Interviewer: The target is a GLPGLI family protein from Flavobacterium.

Target sequence: MYFIISILFSIFNLNSQSEEKTYFGRSHNYSAIYSYSVAEIHISSDSTMTRYDYRLPNKREWKNYKNYEAKKEVEIISKKGKYYSLINPVNHLENEMHCVKITDSRLTYYYKAPDGSFIKGFTFKRK

Starting nanobody, numbered sequentially along the chain: QLQLVESGGGLVQAGGSLRLSCTASGSVYDMGWFRQGPGKEREFVAYIYDDDTSTYYADSVKGRFTISRDNAKNTLYLQMNSLKSEDTAVYYCAARFQVDLSFINVWGKGTRVTVSS

All structures and binding outcomes here are computed predictions, not laboratory measurements.

The first trial changes binder aspartate 52 to threonine in the CDR2 loop, where the aspartate has no lasting contact with the target. Does that hurt or help predicted binding?

Designer: It helps, and this becomes the working design. Thr52 makes no lasting contact either, so the contacts don't explain the gain.

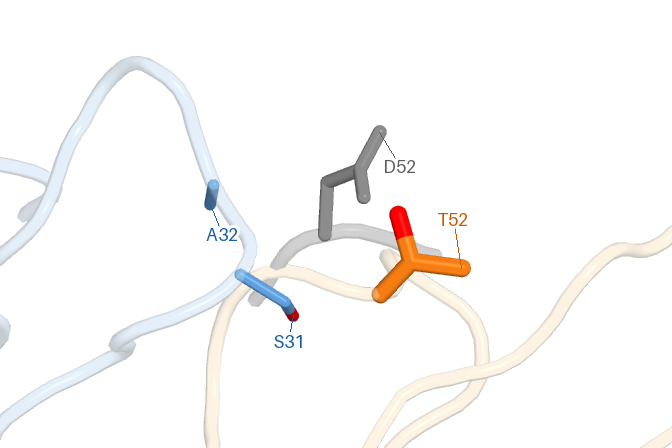
Binder aspartate 52 to threonine, with the old side chain gray, the new one orange, and target Ser31 and Ala32 blue. These views use one predicted model apiece and draw its polar contacts as dashes; the description keeps to bonds found in a majority of the models.

Interviewer: In the CDR3 loop, binder Ser102 grazes target Leu93. Is predicted binding gained or reduced with serine 102 to isoleucine?

Designer: Reduced, so the serine stays. Isoleucine does rest against Leu93, and binder Ser54 gains a hydrogen bond to target Asp53. Both look useful, which leaves the loss unexplained.

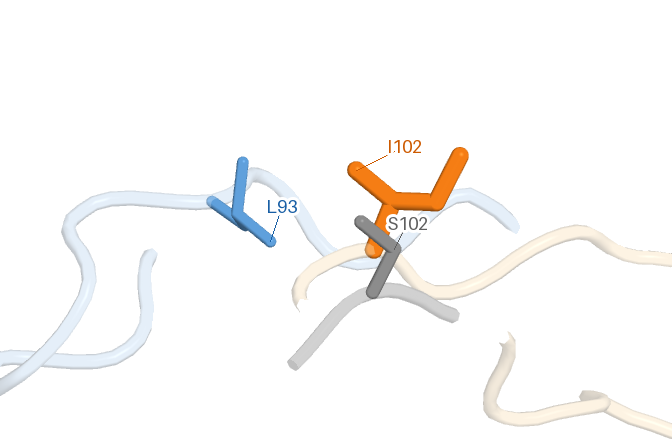
Binder serine 102 to isoleucine, with target Leu93.

Interviewer: Binder Val106, at the end of CDR3, lightly touches target Met97. Does valine 106 to alanine weaken or strengthen the modelled grip?

Designer: It weakens it greatly, and valine is kept. The binder can no longer be placed reliably on the target. With so little direct contact, the valine may matter more for supporting the loop's shape.

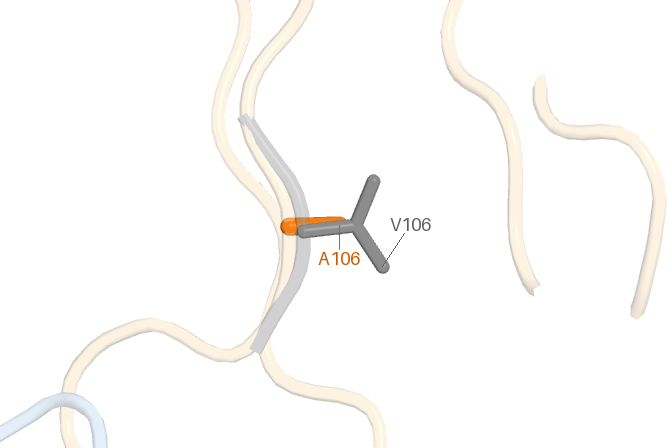
Binder valine 106 to alanine, overlaid on the earlier design's pose, with no target residue near enough to draw.

Interviewer: Back in CDR2, binder Asp50 has no stable target contact in the working design. What's the verdict on aspartate 50 to arginine?

Designer: Favourable: predicted binding improves, and the mutation is carried forward. Arg50 forms salt bridges with target Asp53 and Glu73 and lies against target Lys71 and Glu73, although binder Thr55 loses a backbone hydrogen bond to target Asn29. A long, positive side chain probably suits these acidic strand residues better than a short, negative one.

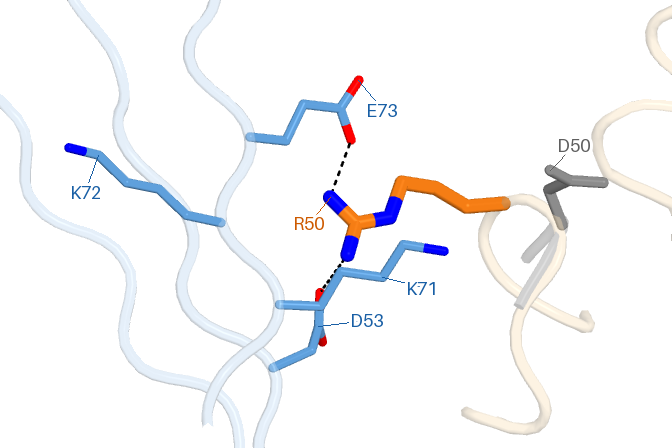
Binder aspartate 50 to arginine, with target Asp53, Lys71 and Glu73.

Interviewer: Binder Tyr49 sits against target Arg51 and Tyr109 and hydrogen-bonds to target Glu73, while binder Thr53 makes a backbone hydrogen bond to target Asn29. Does tyrosine 49 to arginine, together with threonine 53 to glycine, make the binder stickier?

Designer: No, it is predicted to be less sticky, and the pair is dropped. Arg49 forms a salt bridge with Glu73 but brings its positive charge close to target Arg51, and Gly53 only brushes Asn29. Binder Arg50 loses its bridge to target Asp53 and its packing, and binder Asp51 comes near the like charge of Glu73. Charge crowding is plausible, but this trial cannot separate the two mutations.

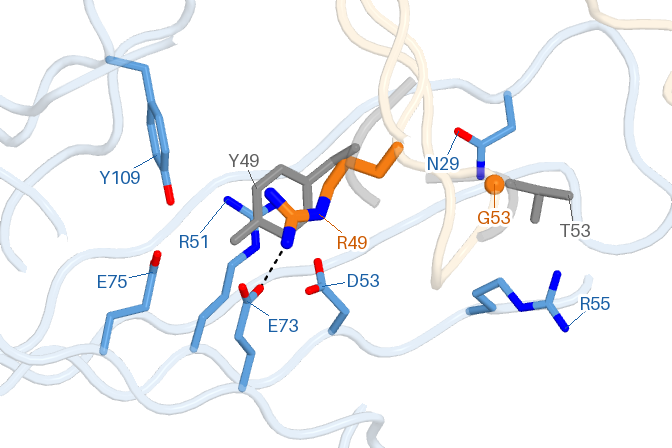
Binder tyrosine 49 to arginine and threonine 53 to glycine, with target Asn29, Arg51, Asp53, Glu73 and Tyr109.

Interviewer: How does tyrosine 49 to arginine look alone, starting from the same contacts with target Arg51, Tyr109 and Glu73?

Designer: Poor; predicted binding deteriorates, so tyrosine stays. Arg49 bridges to target Asp53 and Glu73 but still lies beside target Arg51, and binder Arg50 again loses its Asp53 bridge and its packing. The neighbouring binder arginines seem to compete for one acidic patch.

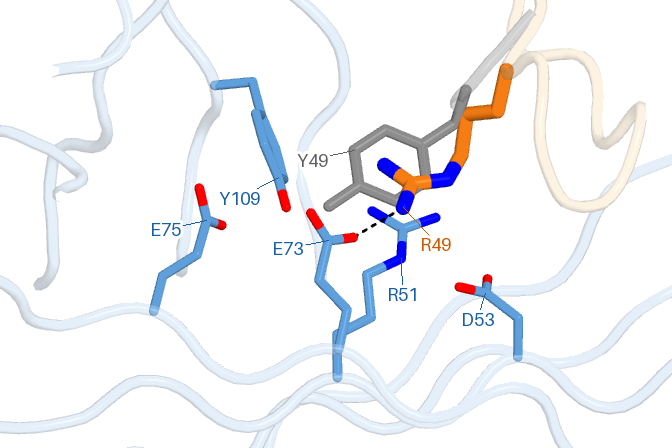
Binder tyrosine 49 to arginine, with target Arg51, Asp53, Glu73 and Tyr109.

Interviewer: Near the start of CDR3, binder Arg96 rests against target Asn95, Met97 and His98. Does arginine 96 to glycine hurt or help?

Designer: It hurts predicted binding badly, and arginine is retained. No dependable binding arrangement emerges. Glycine removes the whole side chain, which probably costs that packing and may loosen the loop.

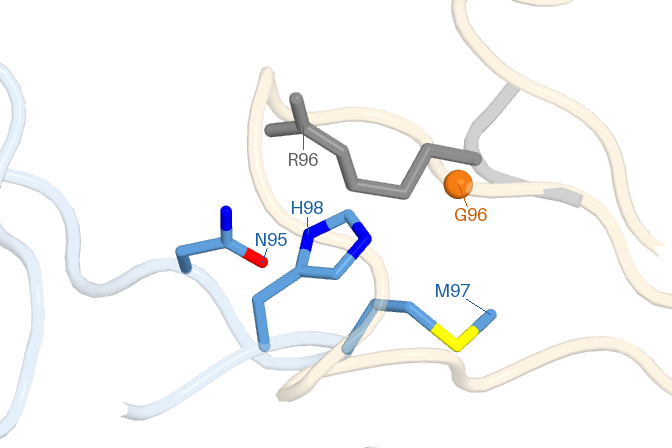
Binder arginine 96 to glycine, overlaid on the earlier design's pose, with target Asn95, Met97 and His98.

Interviewer: Binder Ser54 skims target Asn29, Ser37 and Asp53, and binder Arg96 has the packing just described. Is binding gained or reduced with serine 54 to leucine plus arginine 96 to glutamate?

Designer: Sharply reduced in the prediction, so neither is kept. The placement is too uncertain to read contacts from. The charge reversal, the bulkier leucine among polar residues, or both could be responsible.

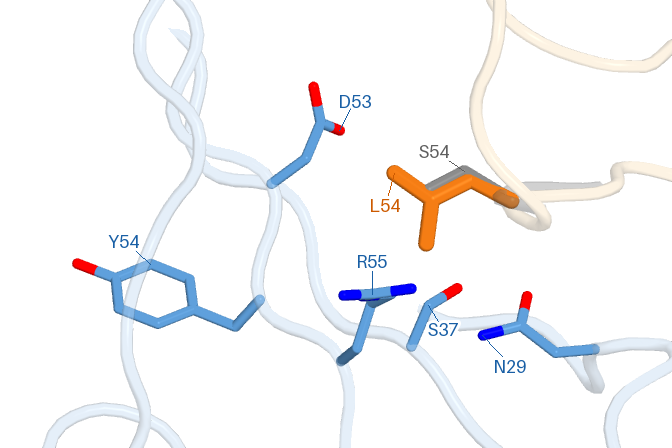
Binder serine 54 to leucine, with target Asn29, Ser37 and Asp53.

Interviewer: Binder Asn105, in CDR3, lies against target Glu96 and Met97 and hydrogen-bonds to their backbone. Does asparagine 105 to valine weaken or strengthen the grip?

Designer: It strengthens the predicted grip and joins the working design. Valine gives up those hydrogen bonds but still nestles against both residues. Binder Thr55 regains its backbone bond to target Asn29, while binder Trp107 loses contact with target Met97. A compact, nonpolar group may fit this target loop without the cost of stripping water from an amide.

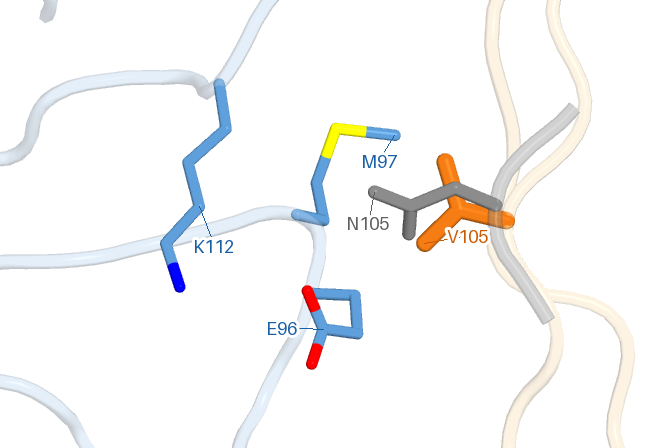
Binder asparagine 105 to valine, with target Glu96, Met97 and Lys112.

Interviewer: In this working design, binder Tyr49 leans on target Arg51 and Tyr109. What's the verdict on tyrosine 49 to arginine here?

Designer: Unfavourable, with weaker predicted binding, so tyrosine remains. Arg49 pairs with target Asp53 and Glu73, while binder Arg50 loses both of those salt bridges. The bridges apparently just change hands, with likely repulsion from target Arg51 added.

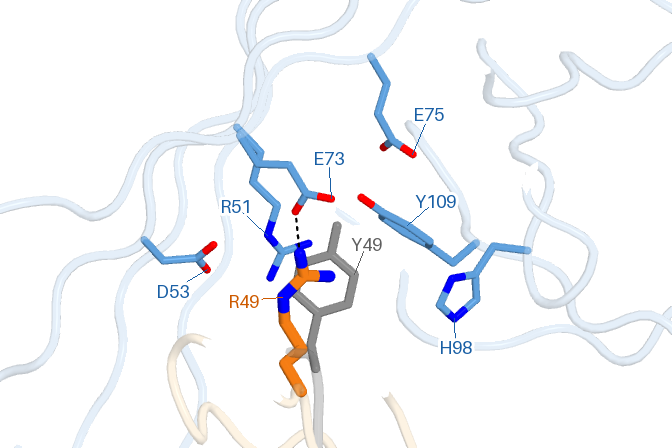
Binder tyrosine 49 to arginine, with target Arg51, Asp53, Glu73, His98 and Tyr109.

Interviewer: In CDR1, binder Asp30 makes only glancing contact with target His98. Does aspartate 30 to lysine make the binder stickier?

Designer: No, it is predicted to be far less sticky, and aspartate stays. The complex has no trustworthy arrangement. That faint contact doesn't explain so large a loss, though reversing the charge might disturb the binder's own loops.

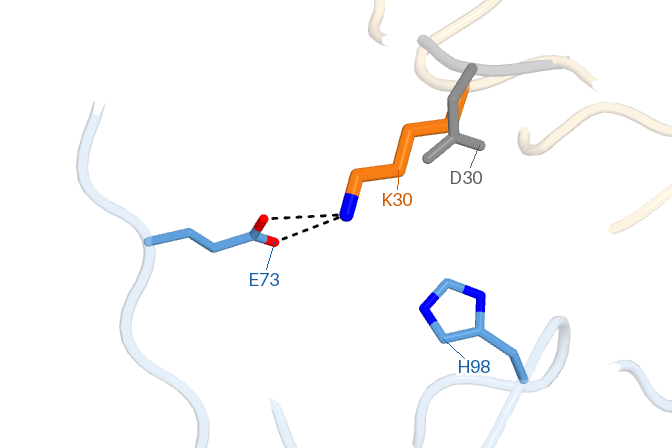
Binder aspartate 30 to lysine, with target Glu73 and His98.

Interviewer: Binder Tyr47, at the edge of CDR2, presses against target His98 and Tyr111. How does tyrosine 47 to serine look for binding?

Designer: Unremarkable, with predicted binding about unchanged, so the working design keeps tyrosine. Ser47 hydrogen-bonds to Tyr111, binder Asp30 settles against His98, and binder Tyr49 meets target Asp53. Binder Arg50 trades its bridge with Asp53 for one with target Glu75. These adjustments may offset the missing ring.

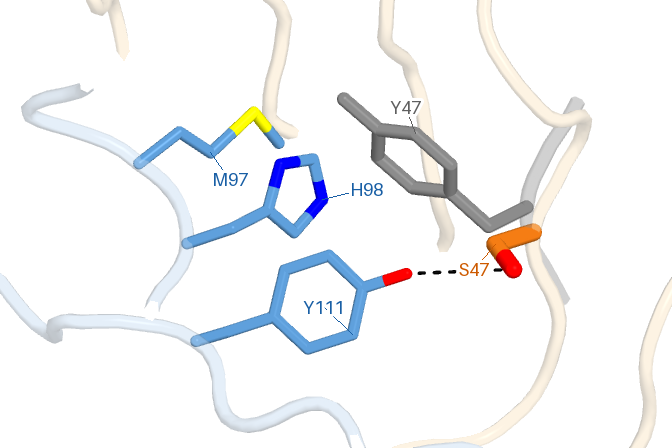
Binder tyrosine 47 to serine, with target Met97, His98 and Tyr111.

Interviewer: Binder Tyr29, in CDR1, just reaches target Glu73. Does tyrosine 29 to lysine hurt or help?

Designer: Neither, by the prediction, and it isn't adopted. Lys29 finds no lasting partner on the target, so a nearby opposite charge does not guarantee a salt bridge.

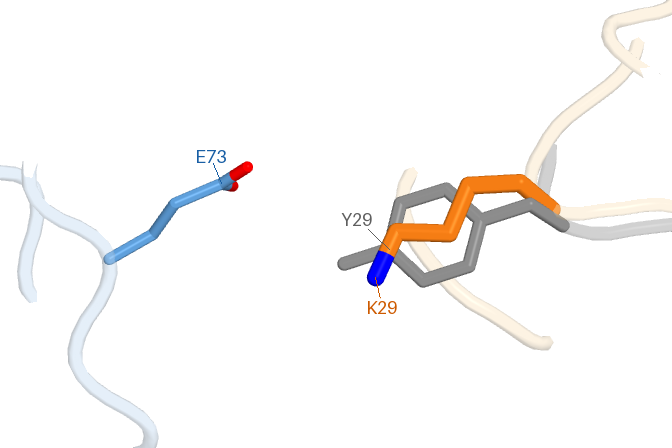
Binder tyrosine 29 to lysine, with target Glu73.

Interviewer: In CDR2, binder Asp51 forms a salt bridge with target Lys71. Binder Thr53 lies against target Asp53 and Arg55 and makes a backbone hydrogen bond to target Ser37. Is binding gained or reduced with aspartate 51 to proline plus threonine 53 to glycine?

Designer: Gained, in the prediction, and both are carried forward. Pro51 has no persistent target contact, and Gly53 only grazes target His28, Asn29 and Tyr30. However, binder Ile48 and Arg69 now rest against Tyr30. Binder Thr55 exchanges its backbone bonds to target Ser27 and Asn29 for a backbone-to-backbone bond with His28, and binder Tyr49 leaves target Tyr109. Proline restricts the backbone and glycine permits unusual turns, so together they may reshape the loop, but neither can be credited alone.

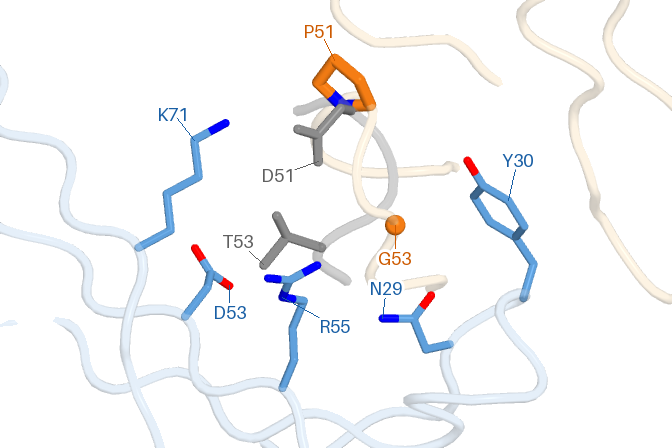
Binder aspartate 51 to proline and threonine 53 to glycine, with target Asn29, Tyr30, Asp53, Arg55 and Lys71.

Interviewer: Binder Arg96 now rests only on target Met97. Does arginine 96 to glycine weaken or strengthen the grip in this setting?

Designer: It greatly weakens the modelled grip, so arginine stays. Again the binder has no reliable placement. Since the arginine touches less of the target here, it may also be helping to organise CDR3.

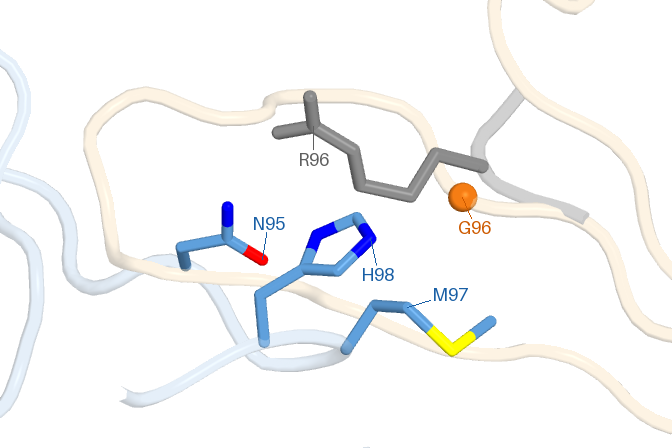
Binder arginine 96 to glycine, overlaid on the earlier design's pose, with target Asn95, Met97 and His98.

Interviewer: Which design comes out best overall?

Designer: The one combining aspartate 50 to arginine, aspartate 51 to proline, aspartate 52 to threonine, threonine 53 to glycine and asparagine 105 to valine. It ranks far above the start, and its interface is predicted with confidence.

Its sequence is: QLQLVESGGGLVQAGGSLRLSCTASGSVYDMGWFRQGPGKEREFVAYIYRPTGSTYYADSVKGRFTISRDNAKNTLYLQMNSLKSEDTAVYYCAARFQVDLSFIVVWGKGTRVTVSS

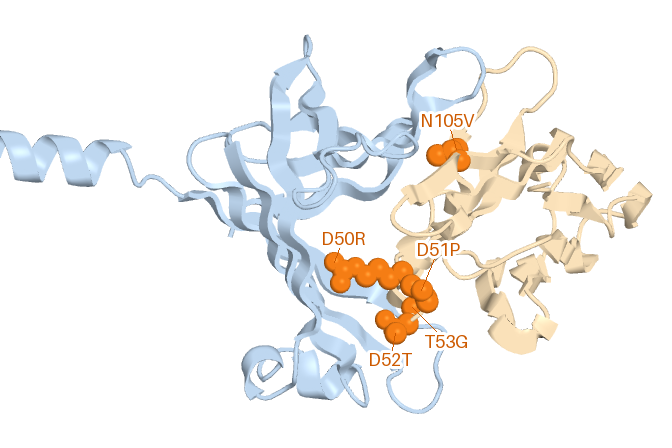
The whole final complex, with the target pale blue, the binder pale orange, and side chains that differ from the start as orange spheres.

Interviewer: What does this target want from a binder?

Designer: The predictions favour broad packing, much of it aromatic, across the target's strands and nearby loops. Binder Phe34 and Phe44 cover target Tyr111, binder Tyr56 meets target Phe122 and Phe124, and binder Trp107 lies on target Ala113 and Pro114, though no trial varies those positions.

In the binder's CDR3, they favour arginine's long side chain at 96 and compact, branched valines at 105 and 106, around target Met97. In CDR2, they favour an uncharged tyrosine at 49 beside target Arg51, and replacing the aspartates at 50 to 52 within an arginine, proline, threonine, glycine stretch. That design has binder Ile48, Thr55 and Arg69 against target Tyr30. Arginine is favoured at binder position 50, although its salt bridges are not evident in the final interface. Binder positions 29 and 47 tolerate lysine and serine respectively.

The changes to avoid in the binder are arginine at 49, isoleucine at 102 and, above all, lysine at 30, glycine at 96 or alanine at 106. Even a residue that hardly meets the target can be essential to predicted binding.